Side-chain swaps in a minibinder against an Atlantibacter PerC family regulator

This site on the PerC family transcriptional regulator from Atlantibacter posed a mixed chemical problem: a binder had to cover nonpolar leucine, proline and tyrosine surfaces while accommodating the acidic and polar groups among them. All structures described here were computed models, and all binding outcomes were predictions drawn from them rather than measurements.

Target sequence: MSIASKVLQYVIENPGCNYREIAKAMPGTNTSTINRCLGRFYDEGKLLRDFQESTLTYYPSNQTLAETLSGEDLRTLAEFEDCAQQLEAKGLYFRAASVWLKAFDIAISYTDRSRYISRRAACLRNAGNNRAPEVRCYLAGRYVGEDQ

Starting binder, 71 residues: SEEEEMDAFLRSQGVSRLLRKVIIPIVLRMIRRGTAAQFNIIVRLLDQLGIENADAIIRFLRRIFDRAMNQ

Predicted complex (target, then binder):
């Protein structure tokens, strides 16, 4: 893994760190190299920075968080999507809605978050239709089962 | 604990798990150091997510910070 990747990963795991903390975690790496990586990531919009106690402190930007959903998080999202779709296919809409909410909690991008919330809303409507479909139709498409 | 309280509130406000793992340590660091200077970073992070309730979130986190400082 490149030096730049290690620096970025450290900031993701340790928001508010300075270059000295990174240097301690990466013995043998020149501090000028670390600072060059930090500066470049800041210039690229991958990090935010702030001046605290006579030094710069660094924070992951939303761009970085969206790009660095780990392979495990991405697999977990894919598993949640598959699980929710399987539950939908079985008509288990309350359970599917719960799984869509778990996917929403992990997702970073506005597109994914919007999609997951829409899928959850559809599940809750279908669950209400299974219980009282006639009442729901008469309330001008209003979902009446969500507030119980 | 303050950490658990913040996690539950932020989750209820639609803040993603990964962003909670960034915000909560920042607040805890502010409490440890006795400084509120890093709230501007939290505002910037919430703005990047398009969180509509950012003001309510900041007010809550400030209450947690203030409560910890009054010990």
């Amino acid at each position: 893994m490149s030096i730049a990747s290690k620096v970025l990963q450290y900031v993701i795991e340790n928001p508010g760190c300075n270059y000295r903390e990174i240097a301690k975690a990466m013995p043998g790496t020149n501090t000028s190299t670390i600072n060059r990586c930090l500066g470049r990531f800041y210039d690229e919009g991958k990090l935010l920075r702030d001046f605290q106690e006579s030094t710069l402190t660094y924070y992951p930007s939303n761009q970085t968080l969206a790009e660095t959903l780990s392979g495990e998080d991405l697999r977990t999202l894919a598993e949640f999507e598959d699980c929710a779709q399987q539950l939908e296919a079985k008509g288990l809409y309350f359970r599917a809605a719960s799984v869509w909410l778990k996917a929403f909690d992990i997702a970073i991008s506005y597109t994914d978050r919007s999609r997951y919330i829409s899928r959850r809303a559809a599940c809750l409507r279908n669950a209400g239709n299974n219980r009282a479909p006639e009442v729901r139709c008469y309330l001008a498409g209003r979902y009446v089962g969500e507030d119980q | 604990s303050e950490e658990e309280e913040m996690d539950a509130f932020l989750r209820s406000q639609g803040v993603s798990r990964l962003l909670r793992k960034v915000i909560i340590p920042i607040v805890l660091r502010m409490i440890r150091r006795g400084t509120a200077a890093q709230f501007n970073i939290i505002v910037r992070l919430l703005d990047q997510l398009g969180i509509e309730n950012a003001d309510a979130i900041i007010r809550f986190l400030r209450r947690i910070f203030d409560r910890a400082m009054n010990q």

At the start, binder helix 2 ran from target Asp105 past Leu65 to Pro15, while helix 3 covered target Leu48, Tyr59 and Asn62. Each design was made from, and compared with, the best one so far, called the reference.

1. Binder arginine 17 was swapped to tryptophan and arginine 33 to histidine. Of this design and the reference, the better predicted binder was the reference. In helix 2, Arg17 had rested against target Asp105 with a hydrogen bond between their backbones, and Arg33 had formed a salt bridge with target Glu53. Removing positive charge near these acids may have hurt, but the variant could not be placed reliably, and neither swap was isolated.

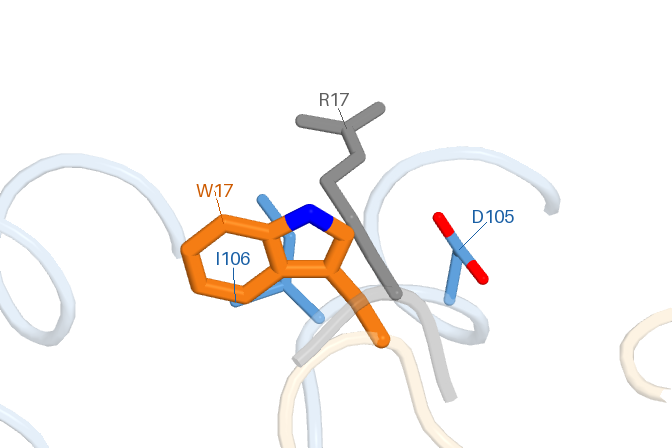
Arginine 17 to tryptophan near target Asp105 and Ile106, with the old side chain gray, the new one orange and target residues blue. In every panel, a dashed line is a polar contact in that particular model; the text goes by what most predictions agree on, which may be fewer bonds.

2. Carrying arginine 20 to histidine and isoleucine 26 to tyrosine, the binder was predicted to bind far worse than the reference. These helix 2 positions had supplied, respectively, a salt bridge to target Asp105 and packing against target Pro15 and Tyr59. Lost charge or added bulk could have been responsible, but no dependable binding geometry emerged.

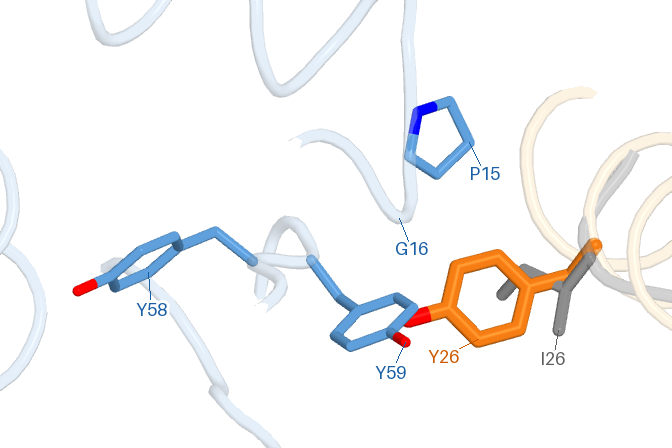
Isoleucine 26 to tyrosine near target Pro15 and Tyr59, with the variant laid onto the earlier design's pose.

3. Binder threonine 35 was changed to arginine, and the predicted outcome was a large improvement. The loop threonine had made no persistent target contact, whereas arginine lay against target Glu53 and formed a salt bridge with it. Its length and charge probably brought this carboxylate within reach. Although binder Arg17 lost its packing against target Asp105, this design became the reference.

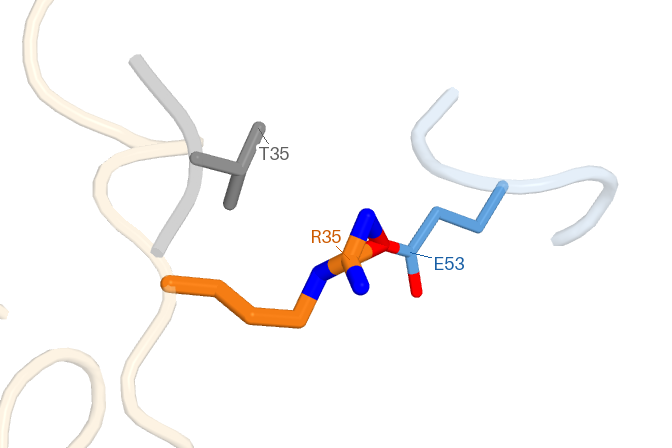
Threonine 35 to arginine beside target Glu53.

4. Between the reference and the leucine 49 to glutamate variant, the better predicted binder was by far the variant. In the reference, this helix 3 leucine only grazed target Asn62, Ile108, Tyr110 and Arg113, and glutamate remained similarly peripheral. Elsewhere, the salt bridge from binder Arg33 to target Glu53 reappeared. A large nonpolar group may have suited this partly polar edge poorly, though the contacts did not explain so large a gain. The swap was carried forward.

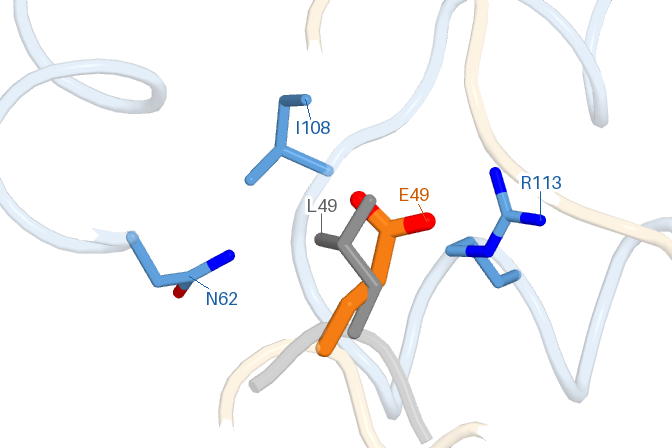
Leucine 49 to glutamate near target Asn62, Ile108 and Arg113.

5. With valine 22 to phenylalanine and arginine 29 to asparagine, the binder was expected to bind far worse than the reference. In helix 2, Val22 had nestled among target Pro15, Pro60 and Leu65, while Arg29 had lain against target Gly16 and paired with Glu21. The variant had no reliable placement. An oversized ring and a lost charge were both plausible causes.

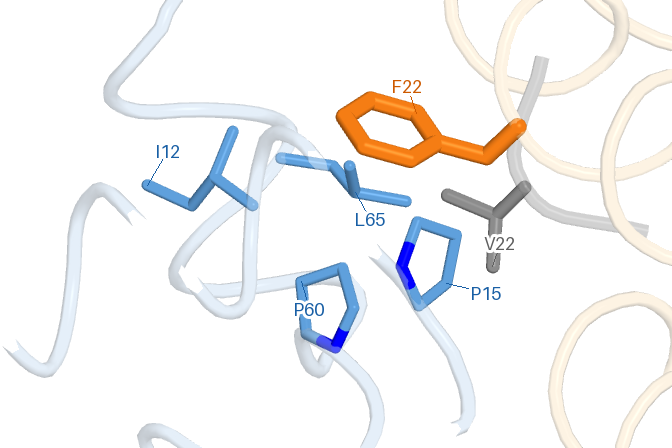
Valine 22 to phenylalanine among target Ile12, Pro15, Pro60 and Leu65.

6. The swap of binder serine 12 to glutamate brought essentially no change in predicted binding. This helix 1 serine had lacked a lasting target contact, and glutamate merely brushed target Tyr143, apparently finding no partner for its charge. The reference was retained.

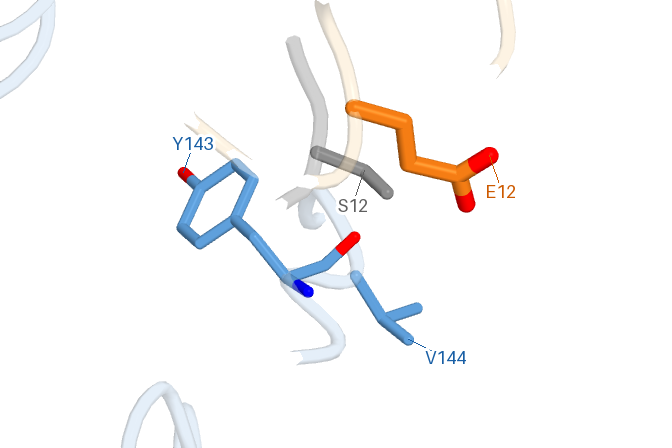
Serine 12 to glutamate near target Tyr143 and Val144.

7. Binder isoleucine 41 was swapped to histidine and leucine 45 to valine. Of the two designs, the reference was predicted to bind far better. In helix 3, histidine preserved the isoleucine's packing against target Leu48 and Tyr59 and added a hydrogen bond to Asp50, but the shorter Val45 lost contact with target Leu48. The binder shifted, gaining polar links to target Asp50 and Asn62 while losing contacts with Leu65, Pro60 and the Arg49 backbone. The new bonds apparently could not offset the disturbed fit, though neither swap could be blamed alone.

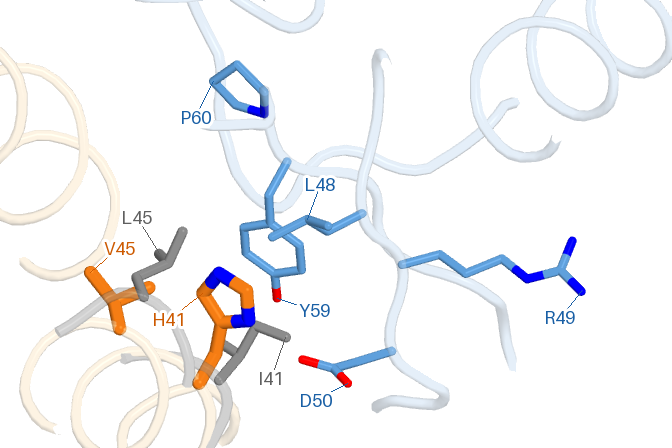
Isoleucine 41 to histidine and leucine 45 to valine near target Leu48, Asp50 and Tyr59.

8. Carrying glutamine 48 to lysine, the binder was computed to bind far worse than the reference. The helix 3 glutamine had rested against target Leu48 and Asn62 and hydrogen-bonded to the Asn62 backbone, whereas lysine only skimmed target Leu48 and Tyr110. Binder Leu19, Arg33 and Leu45 also lost contacts, suggesting that the neutral amide had helped seat the wider interface.

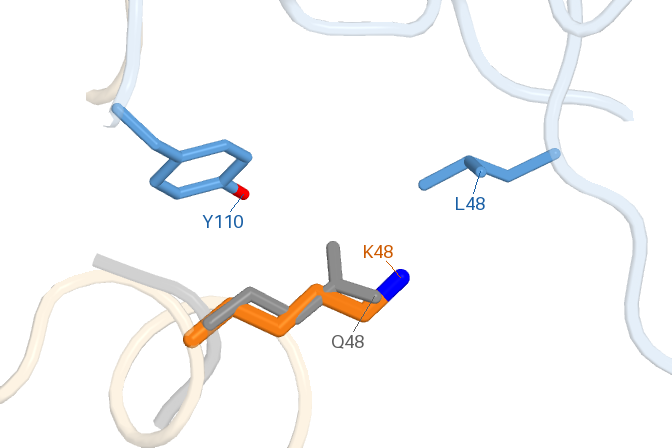
Glutamine 48 to lysine near target Leu48 and Tyr110, with the old binder laid onto the new pose.

9. Binder arginine 44 was changed to glutamine, and predicted binding stayed about the same. The helix 3 arginine's hydrogen bond to the backbone of target Arg49 gave way to a faint contact with target Leu48. That bond probably contributed little, perhaps because water could replace it. The swap was not kept.

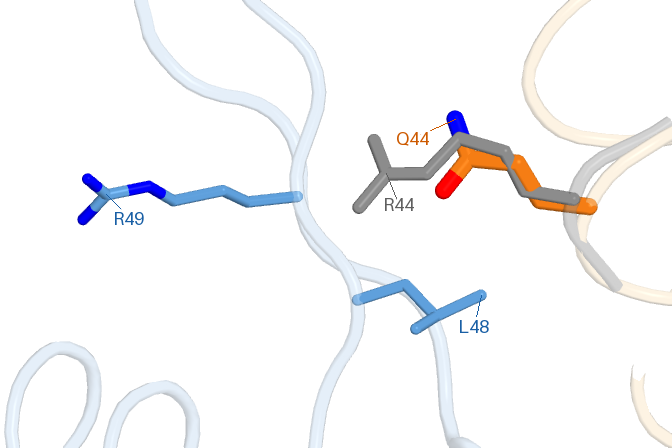
Arginine 44 to glutamine beside target Leu48 and Arg49.

10. Of the reference and the arginine 29 to histidine variant, the better predicted binder was the reference. Arginine had reached from helix 2 across target Gly16 to form a salt bridge with Glu21. Histidine held no consistent contact, and binder Leu19 lost its packing against target Leu65. The shorter, mostly neutral ring presumably lacked the reach and charge to engage the acid.

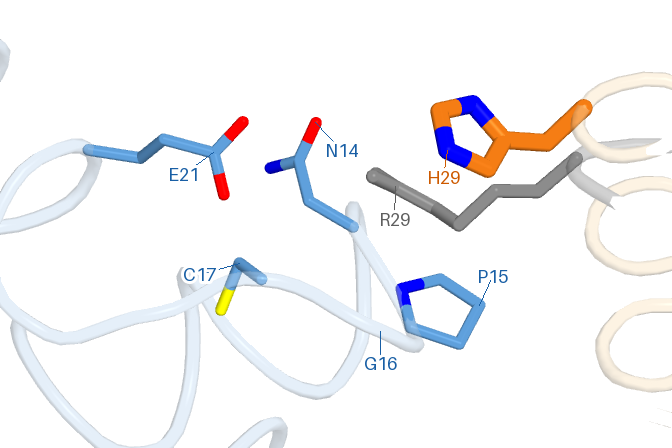
Arginine 29 to histidine near target Pro15, Gly16 and Glu21.

11. Bearing serine 12 to glutamate and glutamate 49 to alanine, the binder was predicted to bind better than the reference. Position 12 made no stable target contact before or after, and Ala49 kept only a light touch on target Asn62. Binder Gln48 traded packing against target Leu48 for Ser61. Because the position 12 swap alone had been neutral in design 6, alanine was the likelier cause, perhaps through its small size and preference for helices. Both swaps were carried forward.

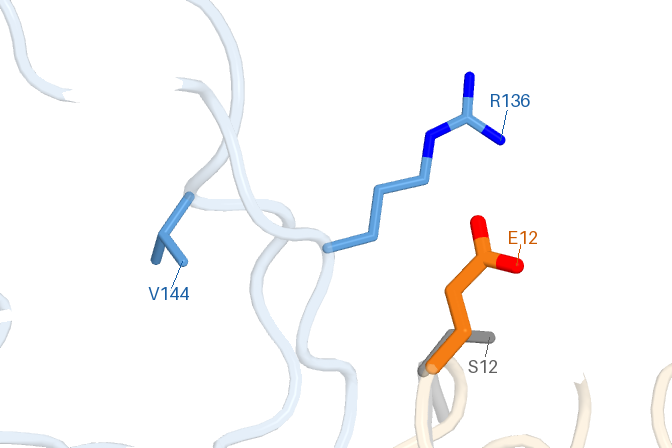
Serine 12 to glutamate near target Arg136 and Val144.

12. Binder aspartate 66 was swapped to glutamate, with no appreciable change in predicted binding. Neither acid engaged the target from helix 4, consistent with a position outside the interface. Binder Arg35 lost its packing against target Glu53 at no evident cost, and the reference stood.

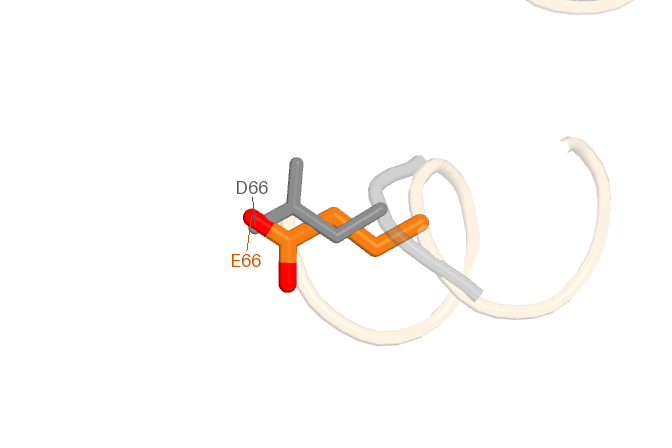
Aspartate 66 to glutamate, with no target residue close enough to be drawn.

13. Between the reference and a variant with isoleucine 26 to serine and glutamate 52 to alanine, the predictions strongly favored the reference. Small, polar Ser26 scarcely reached target Pro15 and Tyr59, which isoleucine had covered. In a binder loop, Ala52 gave up glancing contacts with target Leu139, Ala140 and Gly141, while Ile41 in helix 3 gained packing against target Asp50. Lost nonpolar cover was a plausible cause, but this design alone could not separate the swaps.

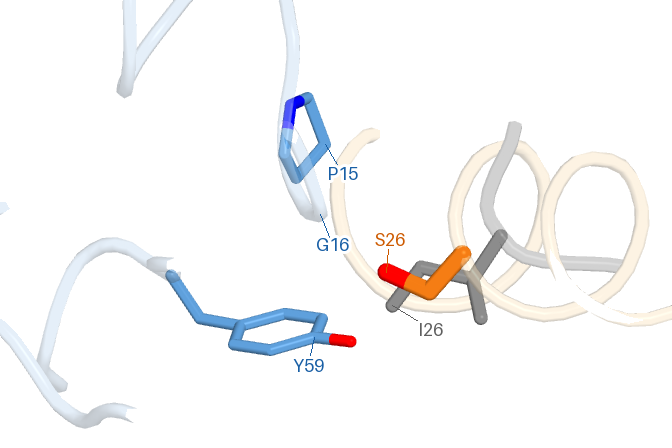
Isoleucine 26 to serine near target Pro15, Gly16 and Tyr59.

14. Carrying leucine 18 to valine, the binder was expected to bind far worse than the reference. The helix 2 leucine had spanned target Leu65, Leu69 and Ile108. Valine no longer reached Leu69, and neighboring binder Leu19 lost its packing against target Leu65. This nonpolar patch seemed to require length as well as hydrophobicity.

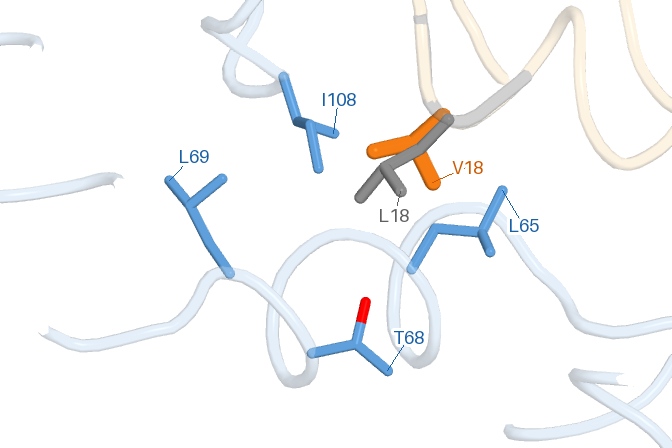
Leucine 18 to valine among target Leu65, Thr68, Leu69 and Ile108.

15. Binder glutamate 52 was changed to alanine on its own, and predicted binding was essentially unchanged. Marginal contacts with the target loop around Ala140 and Gly141 remained marginal, and the swap was not kept. This result pointed to serine at binder position 26 as the main liability in design 13.

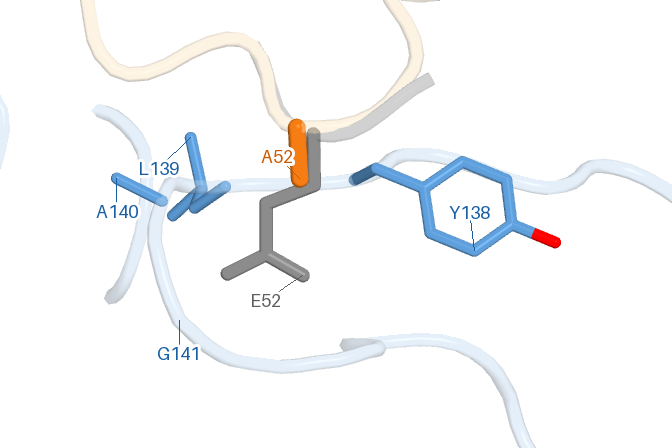
Glutamate 52 to alanine near target Tyr138, Leu139, Ala140 and Gly141.

16. Of the reference and the leucine 19 to tryptophan variant, neither was clearly the better predicted binder. From helix 2, tryptophan kept leucine's contact with target Leu65, extended over Ser61 and Asn62, and hydrogen-bonded to Asn62. Helix 3 gained packing, but binder Leu18, Pro25 and Ile41 lost theirs against target Leu65, Pro15 and Leu48, respectively. Gains and losses may have cancelled, and the reference was retained.

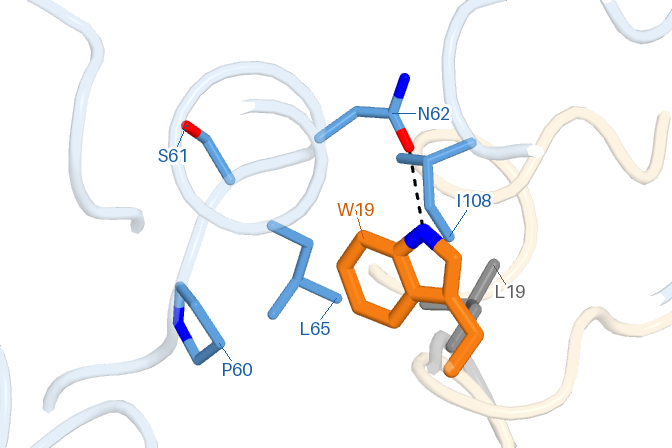
Leucine 19 to tryptophan near target Ser61, Asn62 and Leu65.

17. With valine 15 swapped to glutamine, the binder was predicted to bind far worse than the reference. Both loop residues only grazed target Asp105 and Arg113, so their own contacts did not explain the decline. Elsewhere, binder Arg11 lost its salt bridge to target Asp105, and binder Leu18 and Gln48 lost some packing, although Arg29 gained a hydrogen bond to the target Gly16 backbone. Valine may have helped hold the loop in shape.

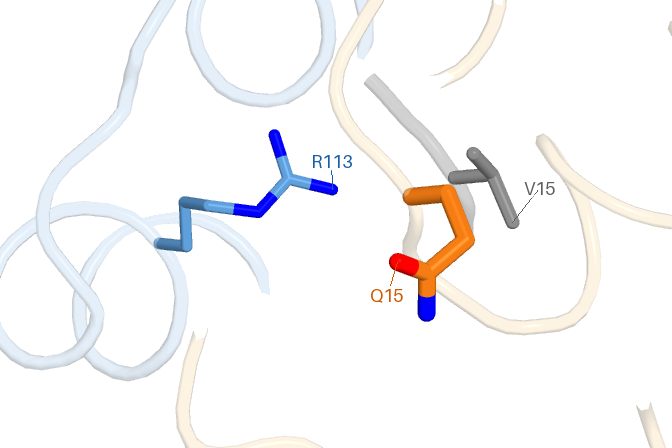
Valine 15 to glutamine beside target Arg113.

18. Binder serine 16 was changed to proline and glutamate 52 to alanine, and the predicted outcome was about the same. Proline settled against target Ile108 and Arg113, which the loop serine had only brushed. Ala52 made no lasting contact, and binder Arg35 lost its packing against target Glu53. The closer loop contact brought no evident net benefit, and neither swap was kept.

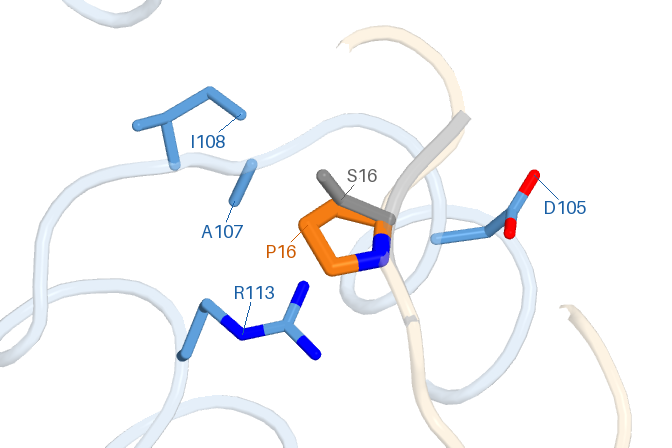
Serine 16 to proline near target Asp105, Ala107, Ile108 and Arg113.

Design 11 was the best overall, with a confidently modeled interface and far better predicted binding than the start. Its net swaps were serine 12 to glutamate, threonine 35 to arginine and leucine 49 to alanine.

Final sequence: SEEEEMDAFLREQGVSRLLRKVIIPIVLRMIRRGRAAQFNIIVRLLDQAGIENADAIIRFLRRIFDRAMNQ

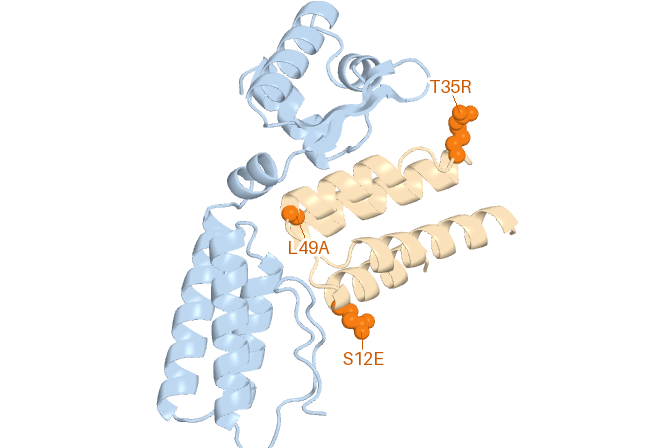
The whole final complex, with the target pale blue, the binder pale orange and side chains that differ from the start as orange spheres.

The predictions favored a closely fitted aliphatic center: binder Leu18 against target Leu65, Leu69 and Ile108, binder Val22 and Ile26 around target Pro15, and binder Ile41 and Leu45 over target Leu48. Evidence was clearest for positions 18 and 26, since the others changed only in unresolved pairs. Around this center, the models favored glutamine at binder position 48 for the target Asn62 backbone, and arginines at 29 and 35 for target Glu21 and Glu53. Binder Arg11 and Arg20 likewise paired with target Asp105, and binder Arg17 with target Asp73. At binder position 49, alanine appeared preferable to glutamate, and glutamate to leucine.

The predictions disfavored shortening binder Leu18 or Ile26, or replacing Val15 with glutamine, Arg29 with histidine or Gln48 with lysine. They tolerated the swaps tried at positions 12, 16, 19, 44, 52 and 66, but did not reward extra hydrogen bonds that came at the expense of central packing.